Sequence changes in a minibinder against a cupin domain protein

A binding site made largely of β-strands poses a twofold chemical problem. Exposed backbone groups need hydrogen-bond partners in the proper register, while the side chains, here nonpolar ones bordered by arginines, need a surface of matching shape and charge. This site belongs to a cupin domain protein from Actinomycetes, and the binder was a 93-residue miniprotein. All structures were modelled, and the effect of each change was inferred from the predicted interface rather than measured.

Target sequence: MTTWVLSGDDGRNGLTVARIRVVRPASRRPEDQRVHPGRDWFTVLSGTIELLLGEREVLVHEGEAASFSTMTPHAFGARGGPAEVIAVFDPDGERNHVDA

Starting binder sequence: GEDVVIFPMSPEEMAELKREARKIFKEHGFDSDEKVVENIEDMVLMLAFFIKAAKSGKLDEDDVDKLLGAFKDMLEDMDKELFDELMDLVRKR

Predicted starting complex, target first:
Amino acid sequence: MTTWVLSGDDGRNGLTVARIRVVRPASRRPEDQRVHPGRDWFTVLSGTIELLLGEREVLVHEGEAASFSTMTPHAFGARGGPAEVIAVFDPDGERNHVDA
Amino acid sequence: GEDVVIFPMSPEEMAELKREARKIFKEHGFDSDEKVVENIEDMVLMLAFFIKAAKSGKLDEDDVDKLLGAFKDMLEDMDKELFDELMDLVRKR
Repeated sequence: MTTWVLSGDDGRNGLTVARIRVVRPASRRPEDQRVHPGRDWFTVLSGTIELLLGEREVLVHEGEAASFSTMTPHAFGARGGPAEVIAVFDPDGERNHVDA
Repeated sequence: GEDVVIFPMSPEEMAELKREARKIFKEHGFDSDEKVVENIEDMVLMLAFFIKAAKSGKLDEDDVDKLLGAFKDMLEDMDKELFDELMDLVRKR
């Protein structure tokens, strides 16, 4: 997973905006799902994202956008090949999405 | 649950929005770096998705306001008139 942060260093004045290229499937292990305060927003530019929310799986296809609470255990990955998204997330989400 | 919301946009609507946004970028002098233009086009598209979601009642208006704030912080510092025109474009749909 490769992340290009589009917002400045000033994430404390607002959310982080990033372009993210996702190449691996989401981990199916429940212990790999994360929980943190906030909300994520993303738009799928190409490919398909699989979003795991606990035991649920939500597919978000090219030309769709999704938003979800990050207080729900979550993981995401690409399905059927690389995917690319624009995402917006809280500072806690920044630590989870930028370092991955 | 209701904590997940998905919104589609037709390829035709997406293409039209990108074309109109690029016209606005050119009017404000932002047409010289293709990567910058592409990133802003994609952010405008994202904003349009979530404004549509808010209008449909499927997304909390407070969450949309946070998203708008993030884009405002980025775009208004660059050019206030650019941000205003992009918002007009997005809200008219």

At the outset, a strand near the binder's N-terminus paired with the target's backbone at Ala65, Ser67 and Ser69. The binder's second and third helices covered a nonpolar face that included target Val17, Trp41, Ile86 and Val88. Each step altered several binder residues in the working design, the best sequence up to that point.

1. Leucine in place of Asp3, alanine in place of Phe7, asparagine in place of Phe49 and glutamine in place of Leu67 were predicted to weaken binding. Position 3 lost its salt bridge to target Arg56, and position 67 its contact with target Trp41. The binder also shifted: backbone bonds to target Ser67 and Ala65 passed from residues 5 and 7 to residues 4 and 6, suggesting a slip in strand register. The starting sequence was kept.

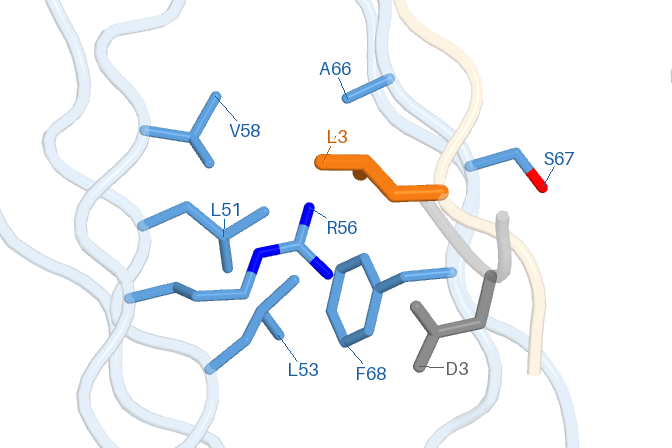
Leucine in place of Asp3 near target Leu53, Arg56 and Val58, with the old side chain gray, the new one orange and target residues blue. These views use one predicted model apiece and draw its polar contacts as dashes; the description keeps to bonds found in a majority of the models.

2. With glutamate in place of Met46, leucine in place of Phe50 and isoleucine in place of Leu67, the variant came out behind in the prediction and was dropped. The model could not place it reliably. Met46 had lain among target Trp41, Phe42, Ile86 and Val88, where burying a carboxylate would probably be costly.

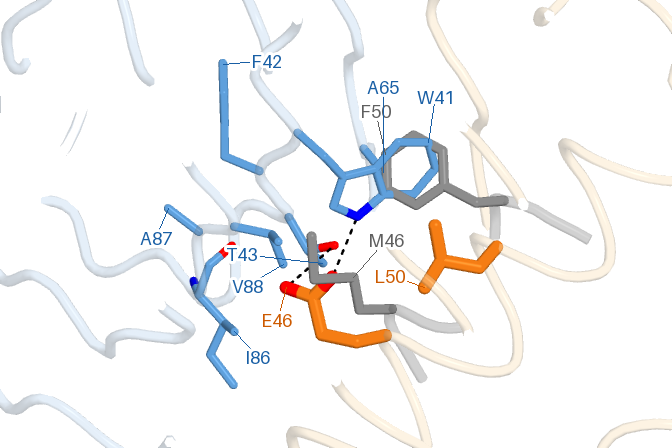
Glutamate in place of Met46 and leucine in place of Phe50, with target Trp41, Phe42, Ala65 and Val88.

3. Tryptophan in place of Val4, glutamate in place of Ile6 and glutamine in place of Met74 were predicted to be strongly deleterious. No dependable complex emerged. The original side chains had covered nonpolar target groups, including Leu53, Val58 and Val17 respectively, so added bulk or polarity may have been responsible. None was retained.

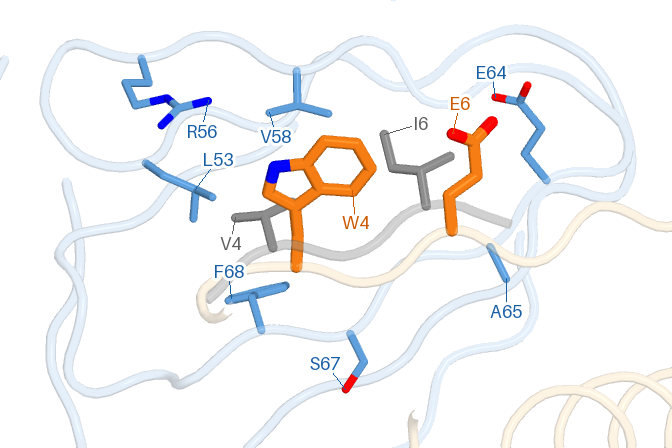
Tryptophan in place of Val4 and glutamate in place of Ile6, with target Leu53, Val58, Glu64 and Phe68.

4. Leucine in place of each of Met46, Ala70 and Asp73 was predicted to diminish binding, and the variant was set aside. Leu70 gained target Leu6, but Leu46, while reaching target Val17, gave up Trp41, Phe42 and Thr43. Methionine's long, flexible chain may have fitted this surface better than a branched one.

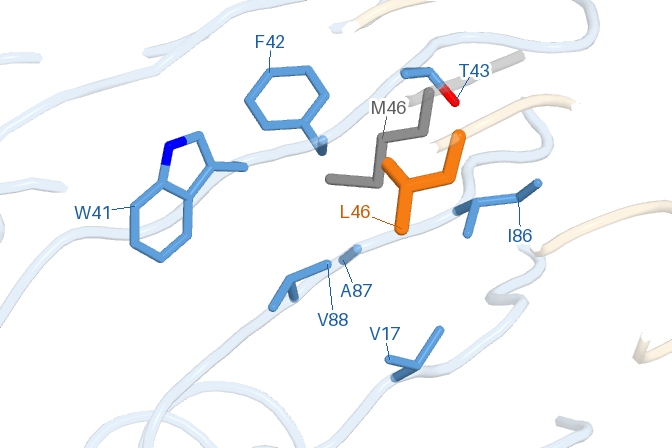
Leucine in place of Met46, among target Val17, Trp41, Ile86 and Val88.

5. A variant with proline in place of Glu2, glutamate in place of Asp3, tyrosine in place of Val4 and alanine in place of Asp42 was predicted to bind more tightly. It became the working design. Tyr4 kept valine's contacts with target Leu53 and Phe68 and spread onto Arg56 and Val58. Glu3 preserved the salt bridge to target Arg56, and Pro2 made a backbone hydrogen bond to target Arg39. Ala42 gave up a salt bridge to target Arg19 but stayed against Leu45 and Ile86. Better anchoring of the N-terminus was a plausible cause.

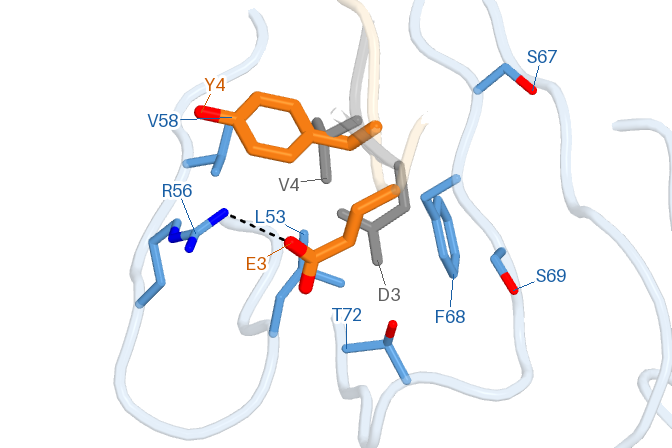
Glutamate in place of Asp3 and tyrosine in place of Val4, with target Leu53, Arg56, Val58 and Phe68.

6. Valine in place of Glu3 and histidine in place of Tyr4 were predicted to be neutral and were not adopted. The salt bridge disappeared, but Val3 took over target Leu53 and Phe68, while His4 bonded to the backbone of target Ser67. Apparently the nonpolar patch could be covered from either position.

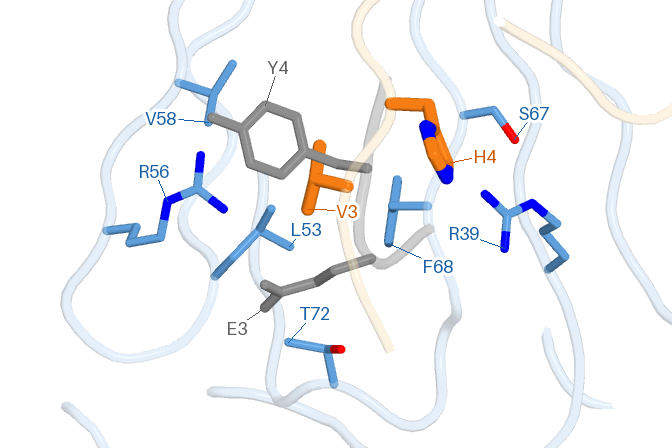
Valine in place of Glu3 and histidine in place of Tyr4, with target Leu53, Arg56, Ser67 and Phe68.

7. Glycine in place of Pro8, with valine in place of both Leu67 and Met74, left predicted binding about the same. Val67 still met target Trp41 and Val88, and Val74 still met target Leu6, Ser7 and Val17. Position 8 remained peripheral. Smaller side chains thus seemed adequate here, but the working design stood.

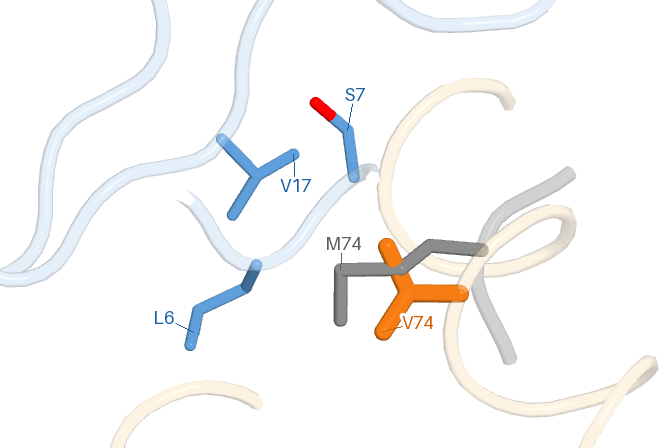
Valine in place of Met74, beside target Leu6, Ser7 and Val17.

8. Leucine in place of Met14, tryptophan in place of Asn39 and isoleucine in place of Met43 came out behind in the prediction and were discarded. Trp39 lacked asparagine's hydrogen bond to target Arg19. Ile43 no longer reached target Leu6 and Val17, and Leu14 only grazed target Gly63, perhaps because both were shorter than methionine.

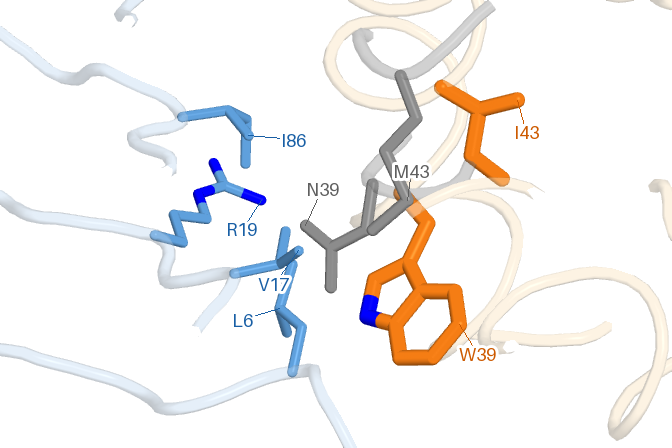
Tryptophan in place of Asn39 and isoleucine in place of Met43, with target Leu6, Val17 and Arg19.

9. Leucine in place of Tyr4, isoleucine in place of Phe49, arginine in place of Lys72 and tyrosine in place of Arg91 made little difference to the prediction and were not kept. Leu4 still covered target Leu53 and Val58, suggesting that a ring was not essential. Ile49 loosened its contact with target Ala65, and positions 72 and 91 stayed clear of the interface.

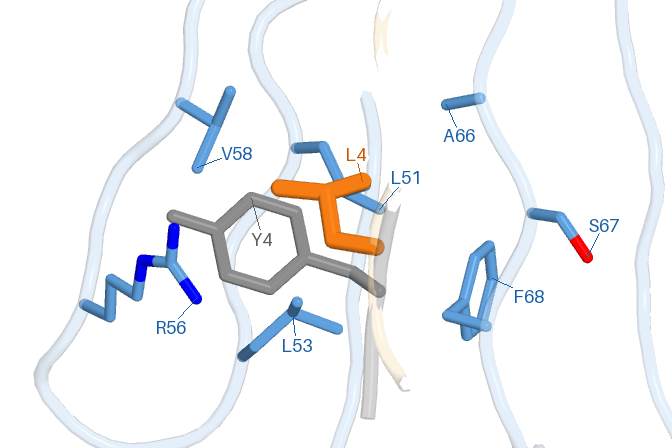
Leucine in place of Tyr4, near target Leu53, Val58, Ala66 and Ser67.

10. Histidine in place of Pro2, serine in place of Glu3, tryptophan in place of Asn39 and tyrosine in place of Asp73 were predicted to diminish binding sharply, and were rejected. The binder's position became uncertain. The old residues had engaged target Arg39, Arg56, Arg19 and Arg12 respectively, and disturbing these together may have been too costly.

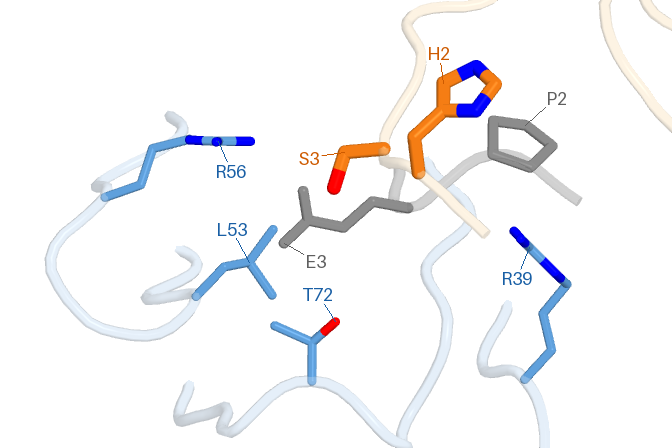
Serine in place of Glu3 and histidine in place of Pro2, laid onto the earlier design's pose near target Arg39, Arg56 and Thr72.

11. The variant with aspartate in place of Pro2, isoleucine in place of Glu3, tryptophan in place of Lys35 and tyrosine in place of Met46 was predicted to bind far more weakly and was dropped. Ile3 lost the bonds to target Arg56 and Ser69, and binder Tyr4 left target Phe68. Yet Asp2 kept its backbone bond, Trp35 gained target Trp4, and Tyr46 hydrogen-bonded to the backbone of target Trp41. The contacts did not readily explain so large a decline.

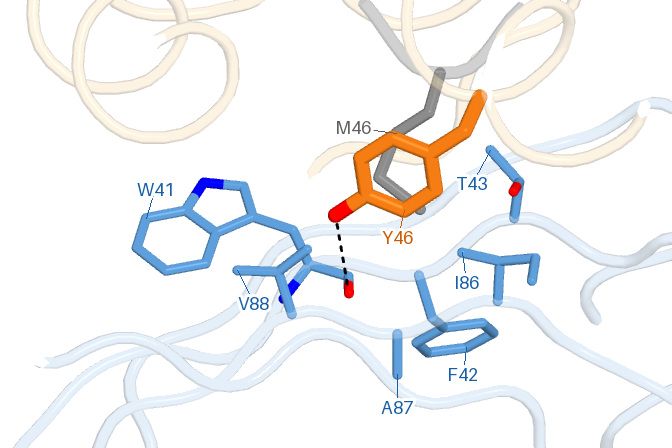
Tyrosine in place of Met46, among target Trp41, Phe42, Thr43 and Val88.

12. Tryptophan in place of Tyr4, leucine in place of both Val5 and Asp63, and glutamine in place of Gly69 were predicted to be deleterious and were not retained. The binder shifted. Trp4 left target Leu53 and Phe68, Leu5 lost the backbone bond to target Ser67, and Leu63 could not sustain the salt bridge to target Arg39. A new contact between Gln69 and target Asn13 apparently did not compensate.

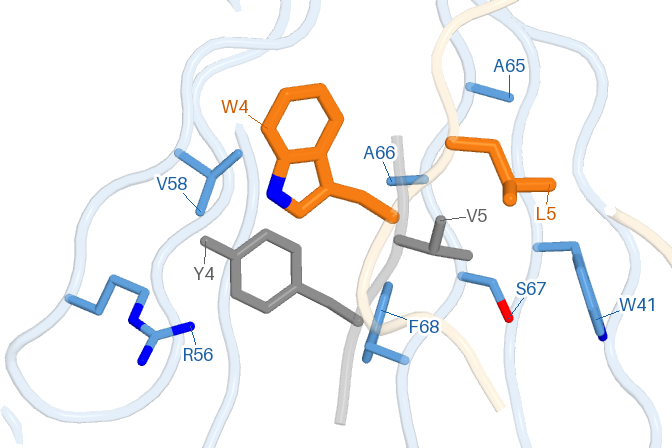
Tryptophan in place of Tyr4 and leucine in place of Val5, with target Val58, Ala66, Ser67 and Phe68.

13. Methionine in place of Lys66 and phenylalanine in place of Leu67 were predicted to boost binding, and both entered the working design. Met66 rested on target Leu15, which lysine had only brushed. Phe67 kept target Trp41 and Val88 and extended to Arg39 and Asp40, while binder Phe7 and Phe49 also met the tryptophan. Fuller burial of nonpolar surface probably helped.

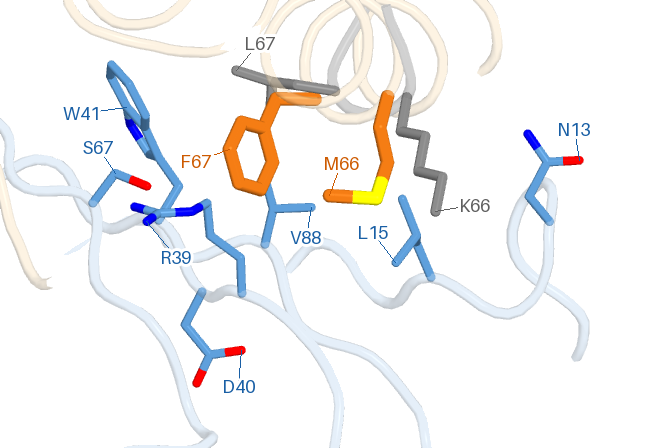
Phenylalanine in place of Leu67 and methionine in place of Lys66, with target Leu15, Arg39, Trp41 and Val88.

14. Valine in place of Ile6, glycine in place of Pro8 and asparagine in place of Gly69 came out ahead in the prediction and were carried forward. The contacts offered no explanation. Val6 kept target Glu64 but lost Val58 and Ala66, Gly8 remained marginal, and Asn69 found no steady partner.

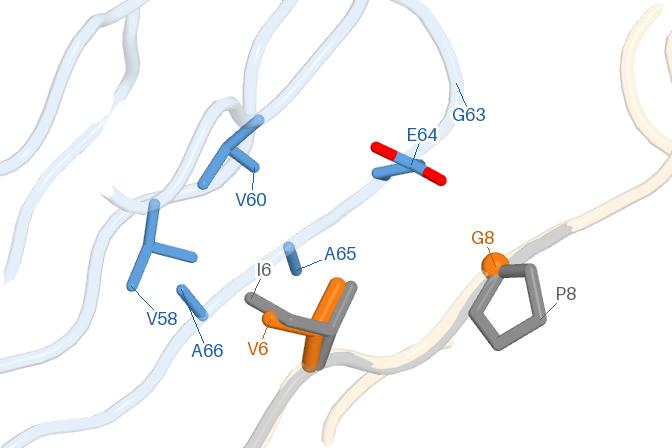
Valine in place of Ile6 and glycine in place of Pro8, near target Val58, Gly63 and Glu64.

15. With valine in place of both Phe7 and Met74, and glutamate in place of Asp63, the binder was predicted to bind more weakly. Glu63 preserved the salt bridge to target Arg39, but Val7 lost target Trp41 and Val74 lost target Leu6. Since Val74 had been tolerated in step 7, any cost from it probably depended on context. The working design was unchanged.

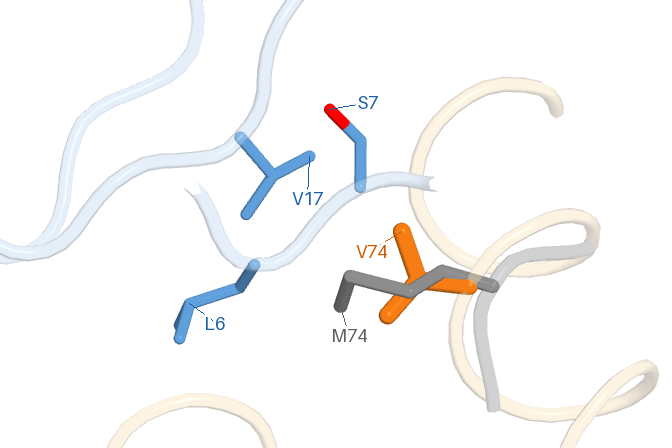
Valine in place of Met74, with target Leu6, Ser7 and Val17.

16. Arginine in place of Met46, tyrosine in place of both Asp63 and Phe67, and isoleucine in place of Ala70 fell far behind in the prediction and were discarded. No reliable binding arrangement was found. As in step 2, a charge at position 46 would have faced nonpolar target residues, and Tyr63 also removed the acid that paired with target Arg39.

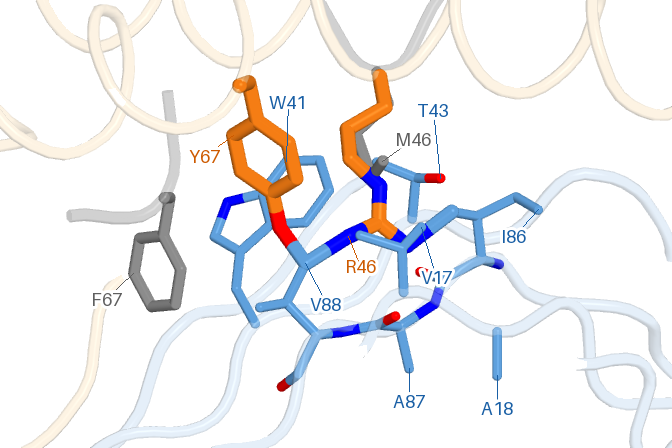
Arginine in place of Met46 and tyrosine in place of Phe67, with target Trp41, Ile86 and Val88.

17. Glutamate in place of Pro2, aspartate in place of Asn39, lysine in place of Phe49 and tryptophan in place of Met66 were predicted to be strongly deleterious, and none was kept. Glu2 and Trp66 retained their partners, Asp39 formed a salt bridge to target Arg19, and Lys49 hydrogen-bonded to target Thr43 and Gly63. However, positions 7 and 49 left target Trp41, and binder Met9 lost its backbone bond to target Gly63. The new polar bonds may not have repaid the cost of taking charged groups out of water.

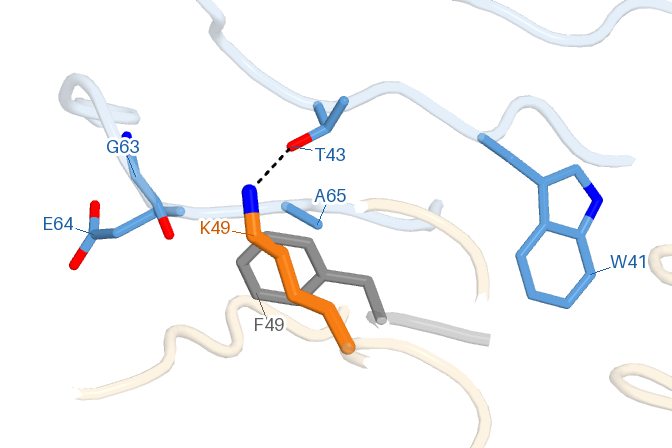
Lysine in place of Phe49, near target Trp41, Thr43, Gly63 and Ala65.

18. Valine in place of both Phe7 and Phe67, with glycine in place of Phe49, was predicted to be beneficial, and this variant became the working design. Val7 kept its backbone bond to target Ala65 and rested against it, Val67 retained only target Trp41, and Gly49 made no lasting contact. Elsewhere, binder Glu38 formed a salt bridge to target Arg19, and binder Asn39 reached target Leu6 and Ile86. Removing three rings together may have let the second helix settle differently, which could explain why Val7 fared otherwise in step 15.

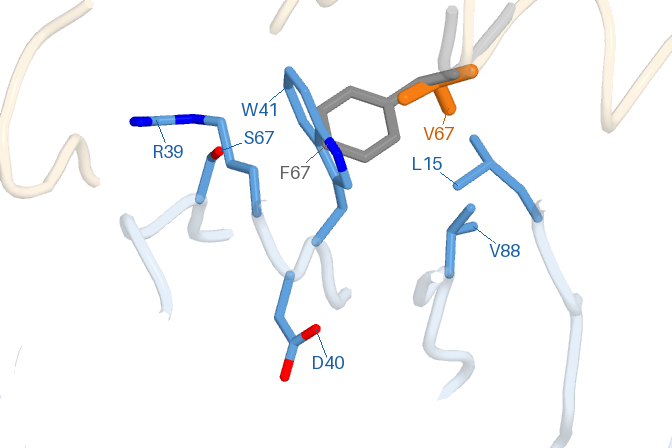
Valine in place of Phe67, near target Arg39, Trp41 and Val88.

The design from step 18, incorporating steps 5, 13 and 14, was the best overall. It was predicted to bind far more tightly than the starting sequence, with a confidently modelled interface.

Final binder sequence: GPEYVVVGMSPEEMAELKREARKIFKEHGFDSDEKVVENIEAMVLMLAGFIKAAKSGKLDEDDVDMVLNAFKDMLEDMDKELFDELMDLVRKR

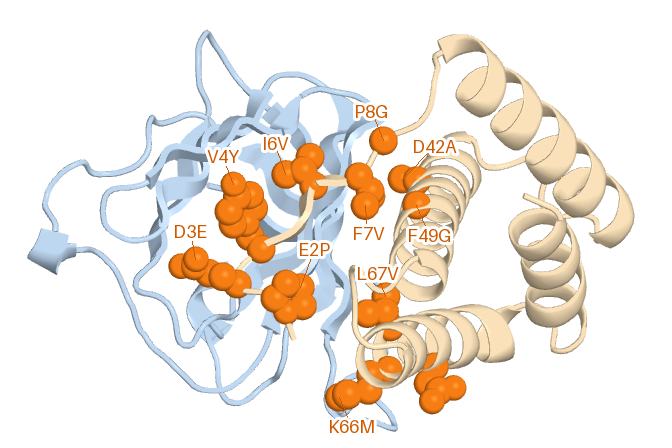
The final complex, with the target pale blue, the binder pale orange and side chains that differ from the start shown as orange spheres.

Because replacements always came in groups, preferences at single positions remained inferences. The predictions favored a binder strand whose residues 3, 5 and 7 paired with the target's backbone at Ser69, Ser67 and Ala65. It was best served by proline at 2, glutamate at 3 facing target Arg56, and tyrosine at 4 over target Leu53, Val58 and Phe68.

On the helices, the predictions favored nonpolar side chains of moderate size: methionine at 43 and 74 against target Val17, at 46 against target Phe42 and Thr43, and at 66 beside Ala70 against target Leu15. Binder Phe50, Asp63 and Val67 bordered target Trp41, while binder Glu38 and Asn39 supplied polar partners for target Arg19. Positions 7, 49 and 67 did best when reduced in size together.

The predictions disfavored variants that replaced binder Met46, particularly with a charged residue, or replaced Asp63. They also disfavored those carrying tryptophan at 4 or 39, a larger side chain at 70, or polar groups at 49 or 67.